Q: A cysteine sits at the very end of the target chain, on the edge of the site. The target is a putative pterin-4-alpha-carbinolamine dehydratase from Phycisphaerales, possibly one domain of it, and the binder is a nanobody.

Target: MSTTPIKLADAQVSARLEEHPEWSRENHALTRTFVFVDFDQAFVFMSKVAEIAKQMNHHPDWQNRYNKLTINLTTHDVDGISELDFEMMQKIDALLDC

Starting nanobody: QVKLEESGGGLVQAGGSLRLSCAASGRTSGFLAVGWFRQTPGKERELVAAIYFVGDTPHYADSVKGRFTISRDNAKSTVYLQMNSLKPEDTAVYYCAARYNSPDYDYWGPGTQVTVSS

Folding the sequences together gives this model.
Amino acid sequence: MSTTPIKLADAQVSARLEEHPEWSRENHALTRTFVFVDFDQAFVFMSKVAEIAKQMNHHPDWQNRYNKLTINLTTHDVDGISELDFEMMQKIDALLDC
Amino acid sequence: QVKLEESGGGLVQAGGSLRLSCAASGRTSGFLAVGWFRQTPGKERELVAAIYFVGDTPHYADSVKGRFTISRDNAKSTVYLQMNSLKPEDTAVYYCAARYNSPDYDYWGPGTQVTVSS
Repeated sequence: MSTTPIKLADAQVSARLEEHPEWSRENHALTRTFVFVDFDQAFVFMSKVAEIAKQMNHHPDWQNRYNKLTINLTTHDVDGISELDFEMMQKIDALLDC
Repeated sequence: QVKLEESGGGLVQAGGSLRLSCAASGRTSGFLAVGWFRQTPGKERELVAAIYFVGDTPHYADSVKGRFTISRDNAKSTVYLQMNSLKPEDTAVYYCAARYNSPDYDYWGPGTQVTVSS
């Protein structure tokens, strides 16, 4: 059960994002591009992200071409970035734990 | 920020084996791949082996296929390179590197010397 998301201020986003250099801020979204070994691995990863999206009821704006996947995280209800986007970002990165 | 630290290098006779370890500390999630590179004096670093974390998919240079095995242990945040049937031409400084973005390896360990004597 989640509450209504709150738009984060630009300074909050910038400070949080400094700890995640693989992600950047583009057009009111958190953005990362992944390059996989092939399409099969890109699709496996997308399937794992889809499960996160279902559990959170929060969905990325993304595009895939062969082995390349660009994920954009934003919260349309607030026309910006919210804590939901950072939560999803962290869950996505956790799929790549060393 | 991630910190990578290699260990397991040393002197070994031709035909022998070594296992290199790359321990990751600090920020240990979000990697697309970890790779082992090697460099001999006067040459550029060359990729020896890499493991892509989606599916734990290994890749090897032709010169080491069948002799080297890359693997990882998530509980220890460590990537291994098992090097068997070592040859004098395997002598090099071996580097562990991590790749977050796209084609480039962004973070590097300090390297460990491997010397294979005849």

What kind of evidence is there?

A: All structures are predicted by computer, and outcomes are calculated from their interfaces, not measured. Numbering runs sequentially along each chain, with no antibody scheme. Each candidate is built on and compared with the baseline, the best design so far. The starting nanobody has no reliably predicted pose.

Q: What does G30L do? It replaces a CDR1 glycine whose contacts cannot yet be assigned.

A: It ranks worse and is dropped. The pose remains uncertain, so contacts offer no explanation.

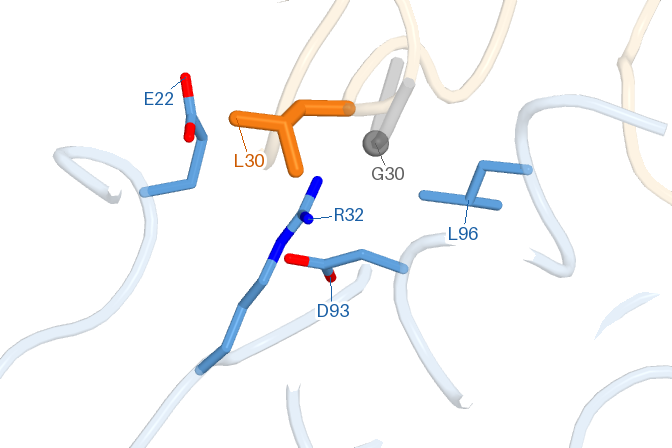
G30L near target E22, R32, D93 and L96, with the old side chain in gray, the new one in orange and target residues in blue. Only one of the repeated predictions is pictured each time, with dashes for its possible hydrogen bonds; the text follows the consensus of the predictions, so the two can differ.

Q: And S29T/S102N, replacing serines in CDR1 and CDR3, also without known contacts?

A: The calculation favors this pair, which becomes the baseline. A credible pose appears, with T29 against target A94 and D97, and N102 against V35 on a target strand. Threonine's extra methyl may help packing, but either substitution could be responsible.

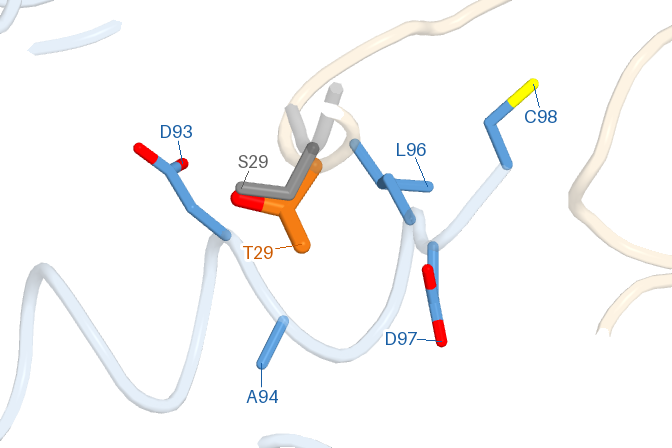
S29T with target D93, A94, L96, D97 and C98.

Q: What about T29I/F31P/V54T? In CDR1, T29 touches target A94 and D97, and F31 touches C98. In CDR2, V54 rests against target F36, Q41, V44 and F45.

A: It ranks far worse, and no dependable pose survives. Proline removes an aromatic ring and a backbone NH, while threonine brings a hydroxyl to a mostly hydrophobic patch. Both could be costly, as could T29I; the effects cannot be separated.

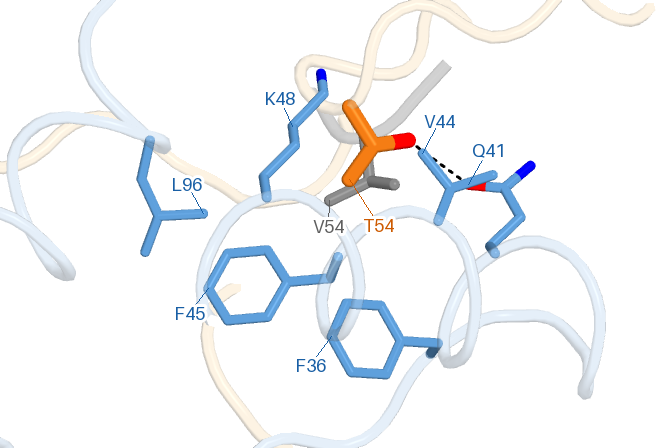
V54T among target F36, Q41, V44, F45, K48 and L96.

Q: How does L32F/Y100R fare? L32 in CDR1 lies against target F34. Y100 in CDR3 touches target E22 and makes a backbone hydrogen bond to R32.

A: It is strongly disfavored, and its placement becomes uncertain. The phenyl ring may not fit, or the arginine may be repelled by target R32.

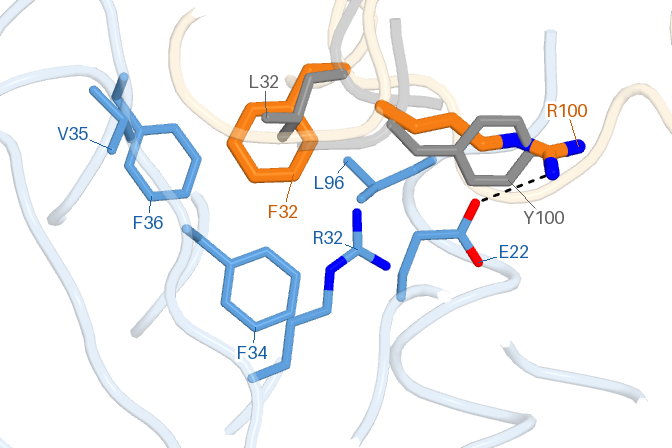
L32F and Y100R with target E22, R32, F34, V35, F36 and L96.

Q: G55N adds a side chain in CDR2, where the glycine backbone hydrogen-bonds to target Q41. What follows?

A: The nanobody is predicted to bind much more tightly, and this becomes the baseline. N55 only grazes Q41, but its neighbors shift: Y52 reaches target Q41, F53 meets L96, and the V54 backbone hydrogen-bonds to K48. Binder V54 lets go of target F36, and binder H59 of V37. Asparagine tolerates many of the turn shapes glycine adopts while being less flexible, so it may settle the loop.

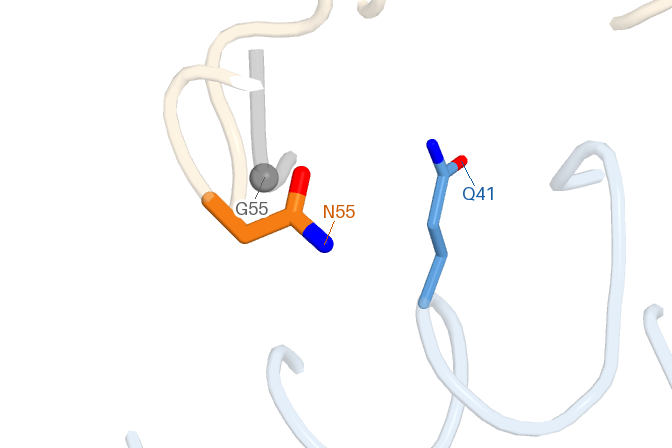
G55N beside target Q41.

Q: What happens with R99G, at a CDR3 arginine that just brushes target V37?

A: It ranks better and is carried forward. G99 makes no lasting contact, but T28 gains a hydrogen bond to target D97, F31 pairs backbones with L96, and V54 regains F36. N102 loses its packing against target V35. Removing a long, little-used side chain probably lets the loops seat more closely.

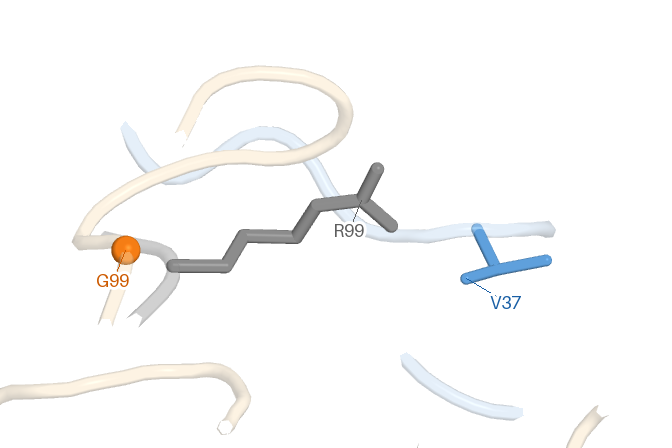
R99G near target V37.

Q: And Y107H, where the CDR3 tyrosine lightly touches target P21?

A: The ranking is essentially unchanged, so the baseline stays. Histidine has no persistent contact with the target, suggesting that the tyrosine's touch contributes little.

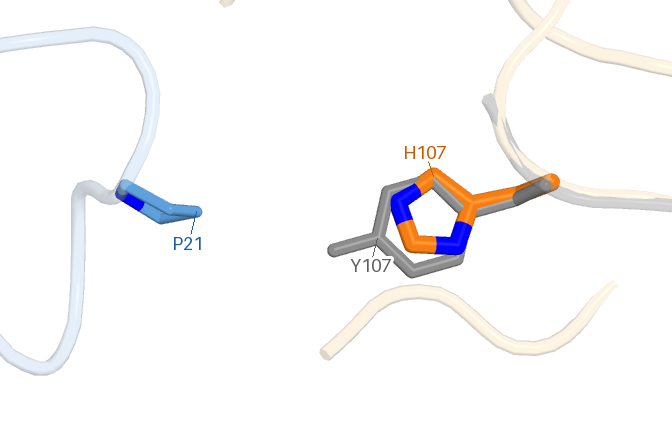
Y107H near target P21.

Q: In Y100K, the outgoing tyrosine lies against target P21 and E22, with its backbone bonded to R32. What is the result?

A: A weaker binder is expected. Lysine keeps the backbone bond and the E22 contact but misses P21, and binder R27 loses its salt bridge to target D93. A broad ring seems to suit this loop better than a flexible charged chain, despite the nearby glutamate.

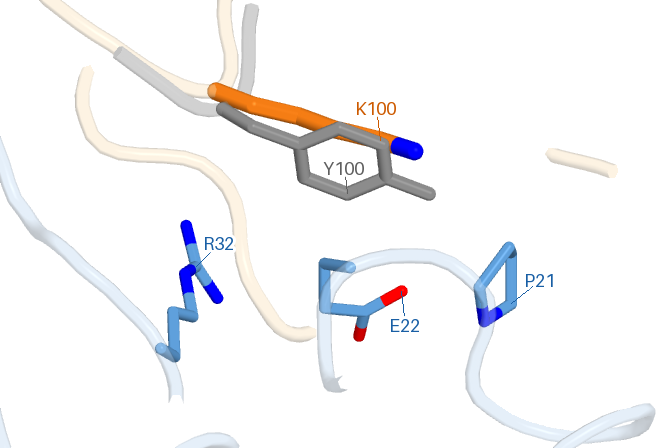
Y100K with target P21, E22 and R32.

Q: What of G30I? The glycine's backbone now hydrogen-bonds to target R32 and to the backbones of D93 and L96.

A: The calculation disfavors it heavily. Isoleucine touches target E22 and keeps the R32 bond, but the bonds to D93 and L96 vanish. T28 also unpairs from target C98, and T29 leaves D93 and A94. New packing by binder L32 and N102 does not compensate. A side chain here probably pushes CDR1 off the end of the target's last helix, which would fit the leucine result too.

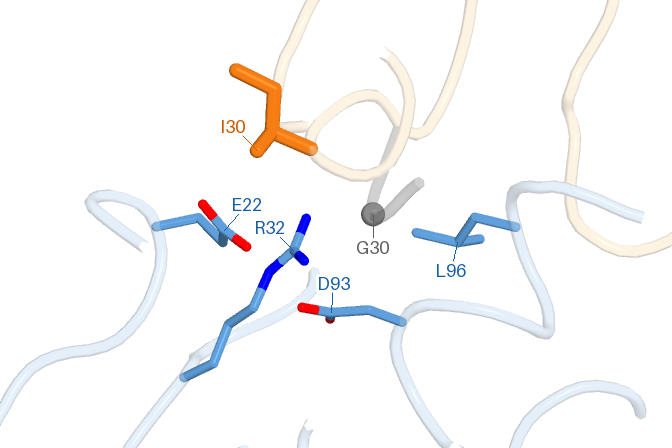
G30I with target E22, R32, D93 and L96.

Q: G30I/F53V replaces that same glycine along with the CDR2 phenylalanine that contacts target L96 and C98. How does it compare?

A: It ranks far below the baseline. I30 again lacks the bonds to target D93 and L96, V53 reaches only L96, and T28 loses its bonds to D97 and C98. New hydrogen bonds from binder N55 and S77 bring no rescue. G30I is very costly alone, so this says little about valine.

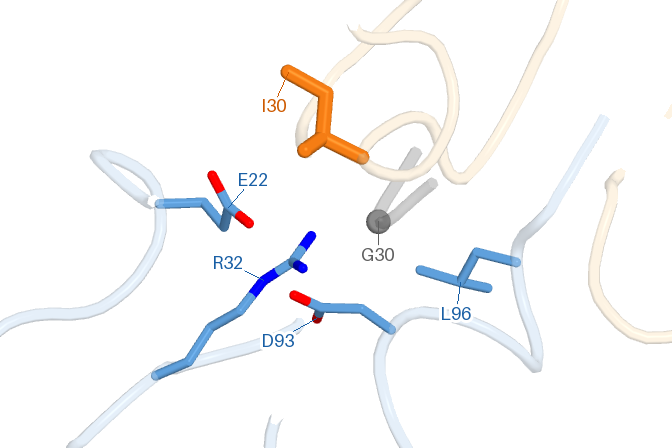
G30I in the paired candidate, with target E22, R32, D93 and L96.

Q: What does V54F do? The valine nestles against target F36, Q41, V44 and F45, its backbone bonded to K48.

A: Predicted binding is much weaker. The ring contacts target V44, F45, K48, L95 and L96, but gives up F36, Q41 and the hydrogen bond. F31 unpairs from target L96, and framework N74 loses its bond to the D97 backbone. The patch appears to suit a small hydrophobic group, with a larger one displacing the loops.

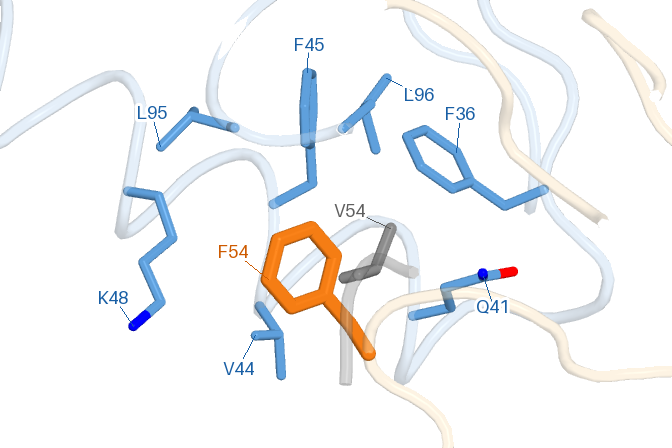
V54F among target F36, Q41, V44, F45, K48, L95 and L96.

Q: And Y52D/Y107D? Y52 in CDR2 lies on target V37 and Q41, while Y107 skims P21.

A: This candidate ranks much worse. D52 hydrogen-bonds to target Q41 but leaves V37, D107 has no stable contact, and F31 loses its backbone pairing with L96. Added negative charge may suit this rather acidic site poorly, though neither aspartate is tested alone.

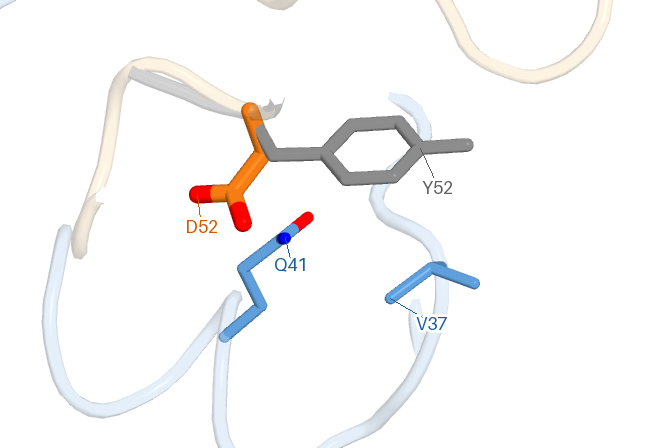
Y52D with target V37 and Q41.

Q: G30A/F31Y/L32P rewrites a stretch of CDR1. G30 bonds to target R32, D93 and L96, F31 pairs with L96 and touches C98, and L32 rests on F36. What comes of it?

A: It is strongly disfavored, with no trustworthy pose. Even alanine may crowd the glycine's position, and proline could distort the loop, but the blame cannot be assigned.

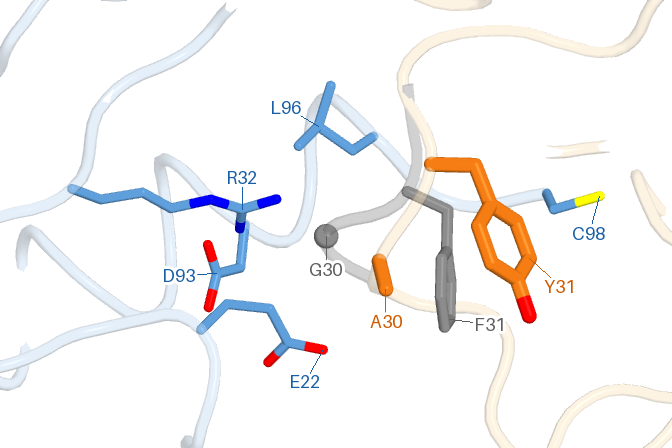
G30A and F31Y with target E22, R32, D93, L96 and C98.

Q: F53Y adds a hydroxyl to the ring that contacts target L96 and C98. Does it matter?

A: The design is predicted to bind more weakly. Tyrosine keeps those contacts and adds target D97, while binder N74 loses its hydrogen bond to that residue's backbone. The hydroxyl may crowd the target's tail without finding a bonding partner.

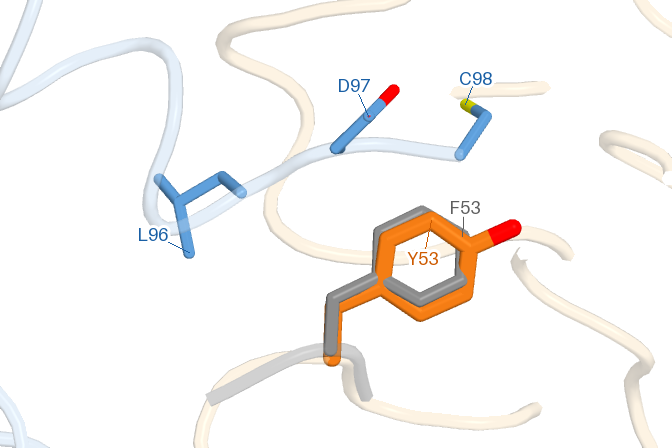
F53Y with target L96, D97 and C98.

Q: What about Y52R/F53L/N102W? Y52 touches target V37 and Q41, and F53 touches L96 and C98. N102 pairs backbones with target V35 and lies against F36 and V37.

A: This is expected to be a stronger binder, and it becomes the baseline. R52 retains only target V37, L53 keeps L96 and C98, and W102 preserves the asparagine's contacts while also packing against V35. Elsewhere, R27 reaches target E19, L32 meets L96, and N55 hydrogen-bonds to Q41, which V54 leaves. Tryptophan plausibly covers the hydrophobic stretch better, but the gain belongs to the set as a whole.

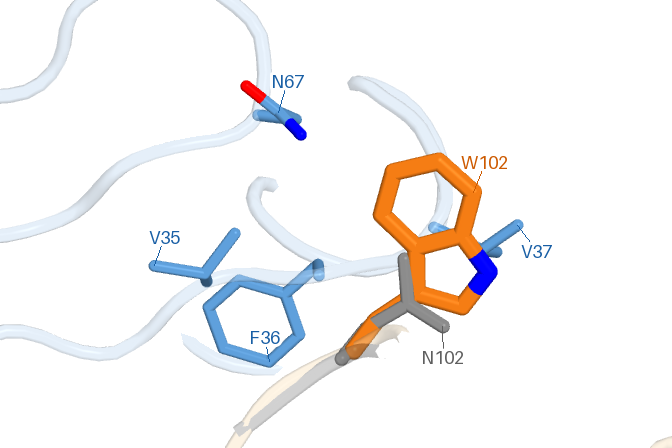
N102W with target V35, F36, V37 and N67.

Q: How does L32Y/V34P do in CDR1? L32 sits against target F36 and L96, and V34 has only a glancing contact with C98.

A: It ranks far worse and cannot be placed reliably. Tyrosine may be too large for the leucine's space, or proline may disrupt the nanobody strand that leads out of CDR1.

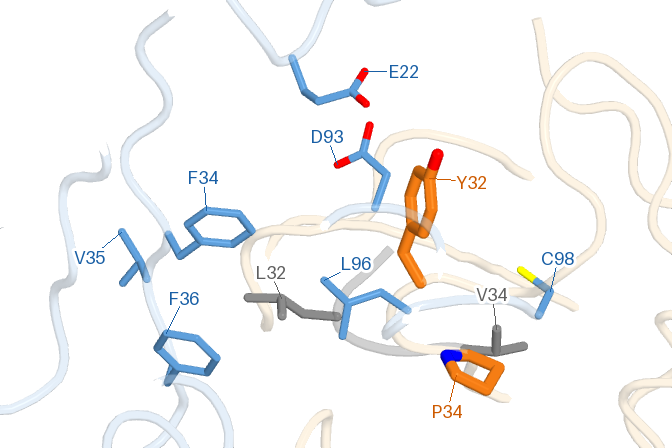
L32Y/V34P laid onto the earlier design's pose, with target E22, F34, V35, F36, D93, L96 and C98.

Q: And L53P, replacing the leucine that contacts target L96 and C98?

A: Much weaker binding is predicted. Proline only skims target L95, L96 and D97. V54 loses its bond to target K48, and T28 its bond to D97, despite fresh packing by binder A24 and L32. Proline probably both reshapes CDR2 and falls short of the tail.

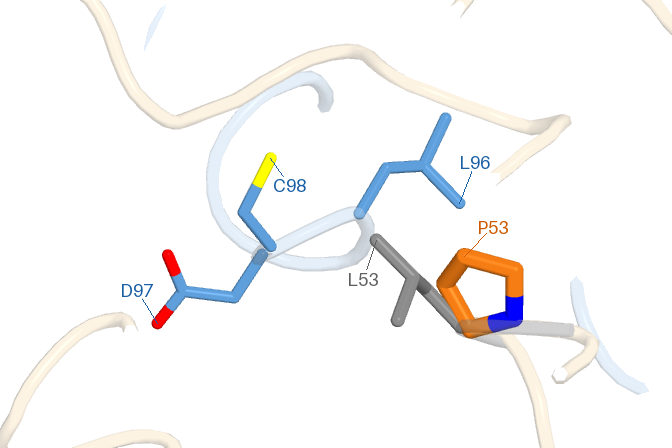
L53P with target L96, D97 and C98.

Q: What does F31L/L32R give? F31 pairs with target L96 and touches C98, while L32 lies against F36 and L96.

A: The calculation disfavors it by a wide margin, and the pose becomes uncertain. Placing a charge among hydrophobic residues is a likely cost, though losing the phenyl ring may also matter.

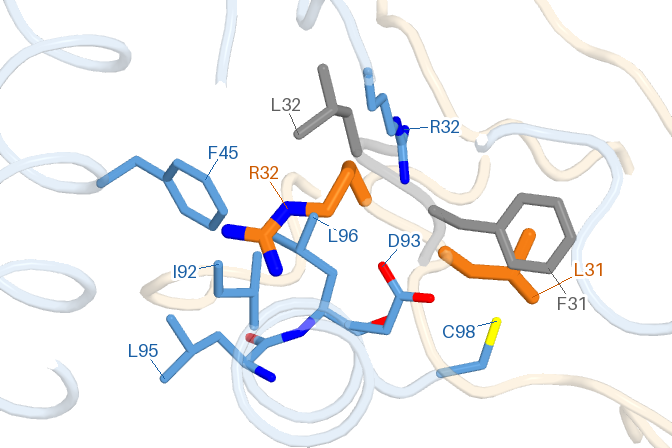
F31L/L32R laid onto the earlier design's pose, with target R32, F45, I92, D93, L95, L96 and C98.

Q: Which design comes out best overall?

A: The one carrying S29T/Y52R/F53L/G55N/R99G/S102W, with position 102 changed by way of asparagine. It ranks far better than the start and has a confidently predicted interface.

Final nanobody: QVKLEESGGGLVQAGGSLRLSCAASGRTTGFLAVGWFRQTPGKERELVAAIRLVNDTPHYADSVKGRFTISRDNAKSTVYLQMNSLKPEDTAVYYCAAGYNWPDYDYWGPGTQVTVSS

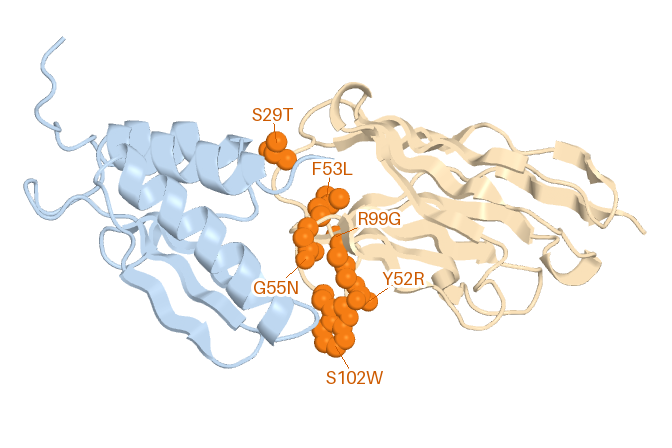
The whole final complex, with the target in pale blue, the binder in pale orange and side chains that differ from the start as orange spheres.

Q: What does this target want from a binder?

A: The predictions favor a CDR1 that follows the target's last helix and tail, from D93 to C98, through backbone hydrogen bonds at binder T28, G30 and F31, with T29 packed alongside. Position 30 does best with no side chain. Leucine at 32 covers target F36 and L96, and every candidate replacing it loses the pose, though always alongside other substitutions.

In CDR2, they favor a nonpolar leucine or phenylalanine at 53 against target L96 and C98, a compact valine at 54 against F36, V44 and F45, and asparagine at 55 beside Q41. In CDR3, they favor glycine over arginine at 99 and tyrosine at 100 beside target E22. Binder N101 and W102 hydrogen-bond along the target strand from T33 to V35, with the tryptophan covering V35 to V37.

The calculations argue against bulk at binder 30 or 54, tyrosine or proline at 53, and lysine at 100. Prolines in CDR1 and aspartates at 52 and 107 are also disfavored, though only tested in combinations. Extra contacts do not appear to pay when they cost the backbone bonds to the target's tail.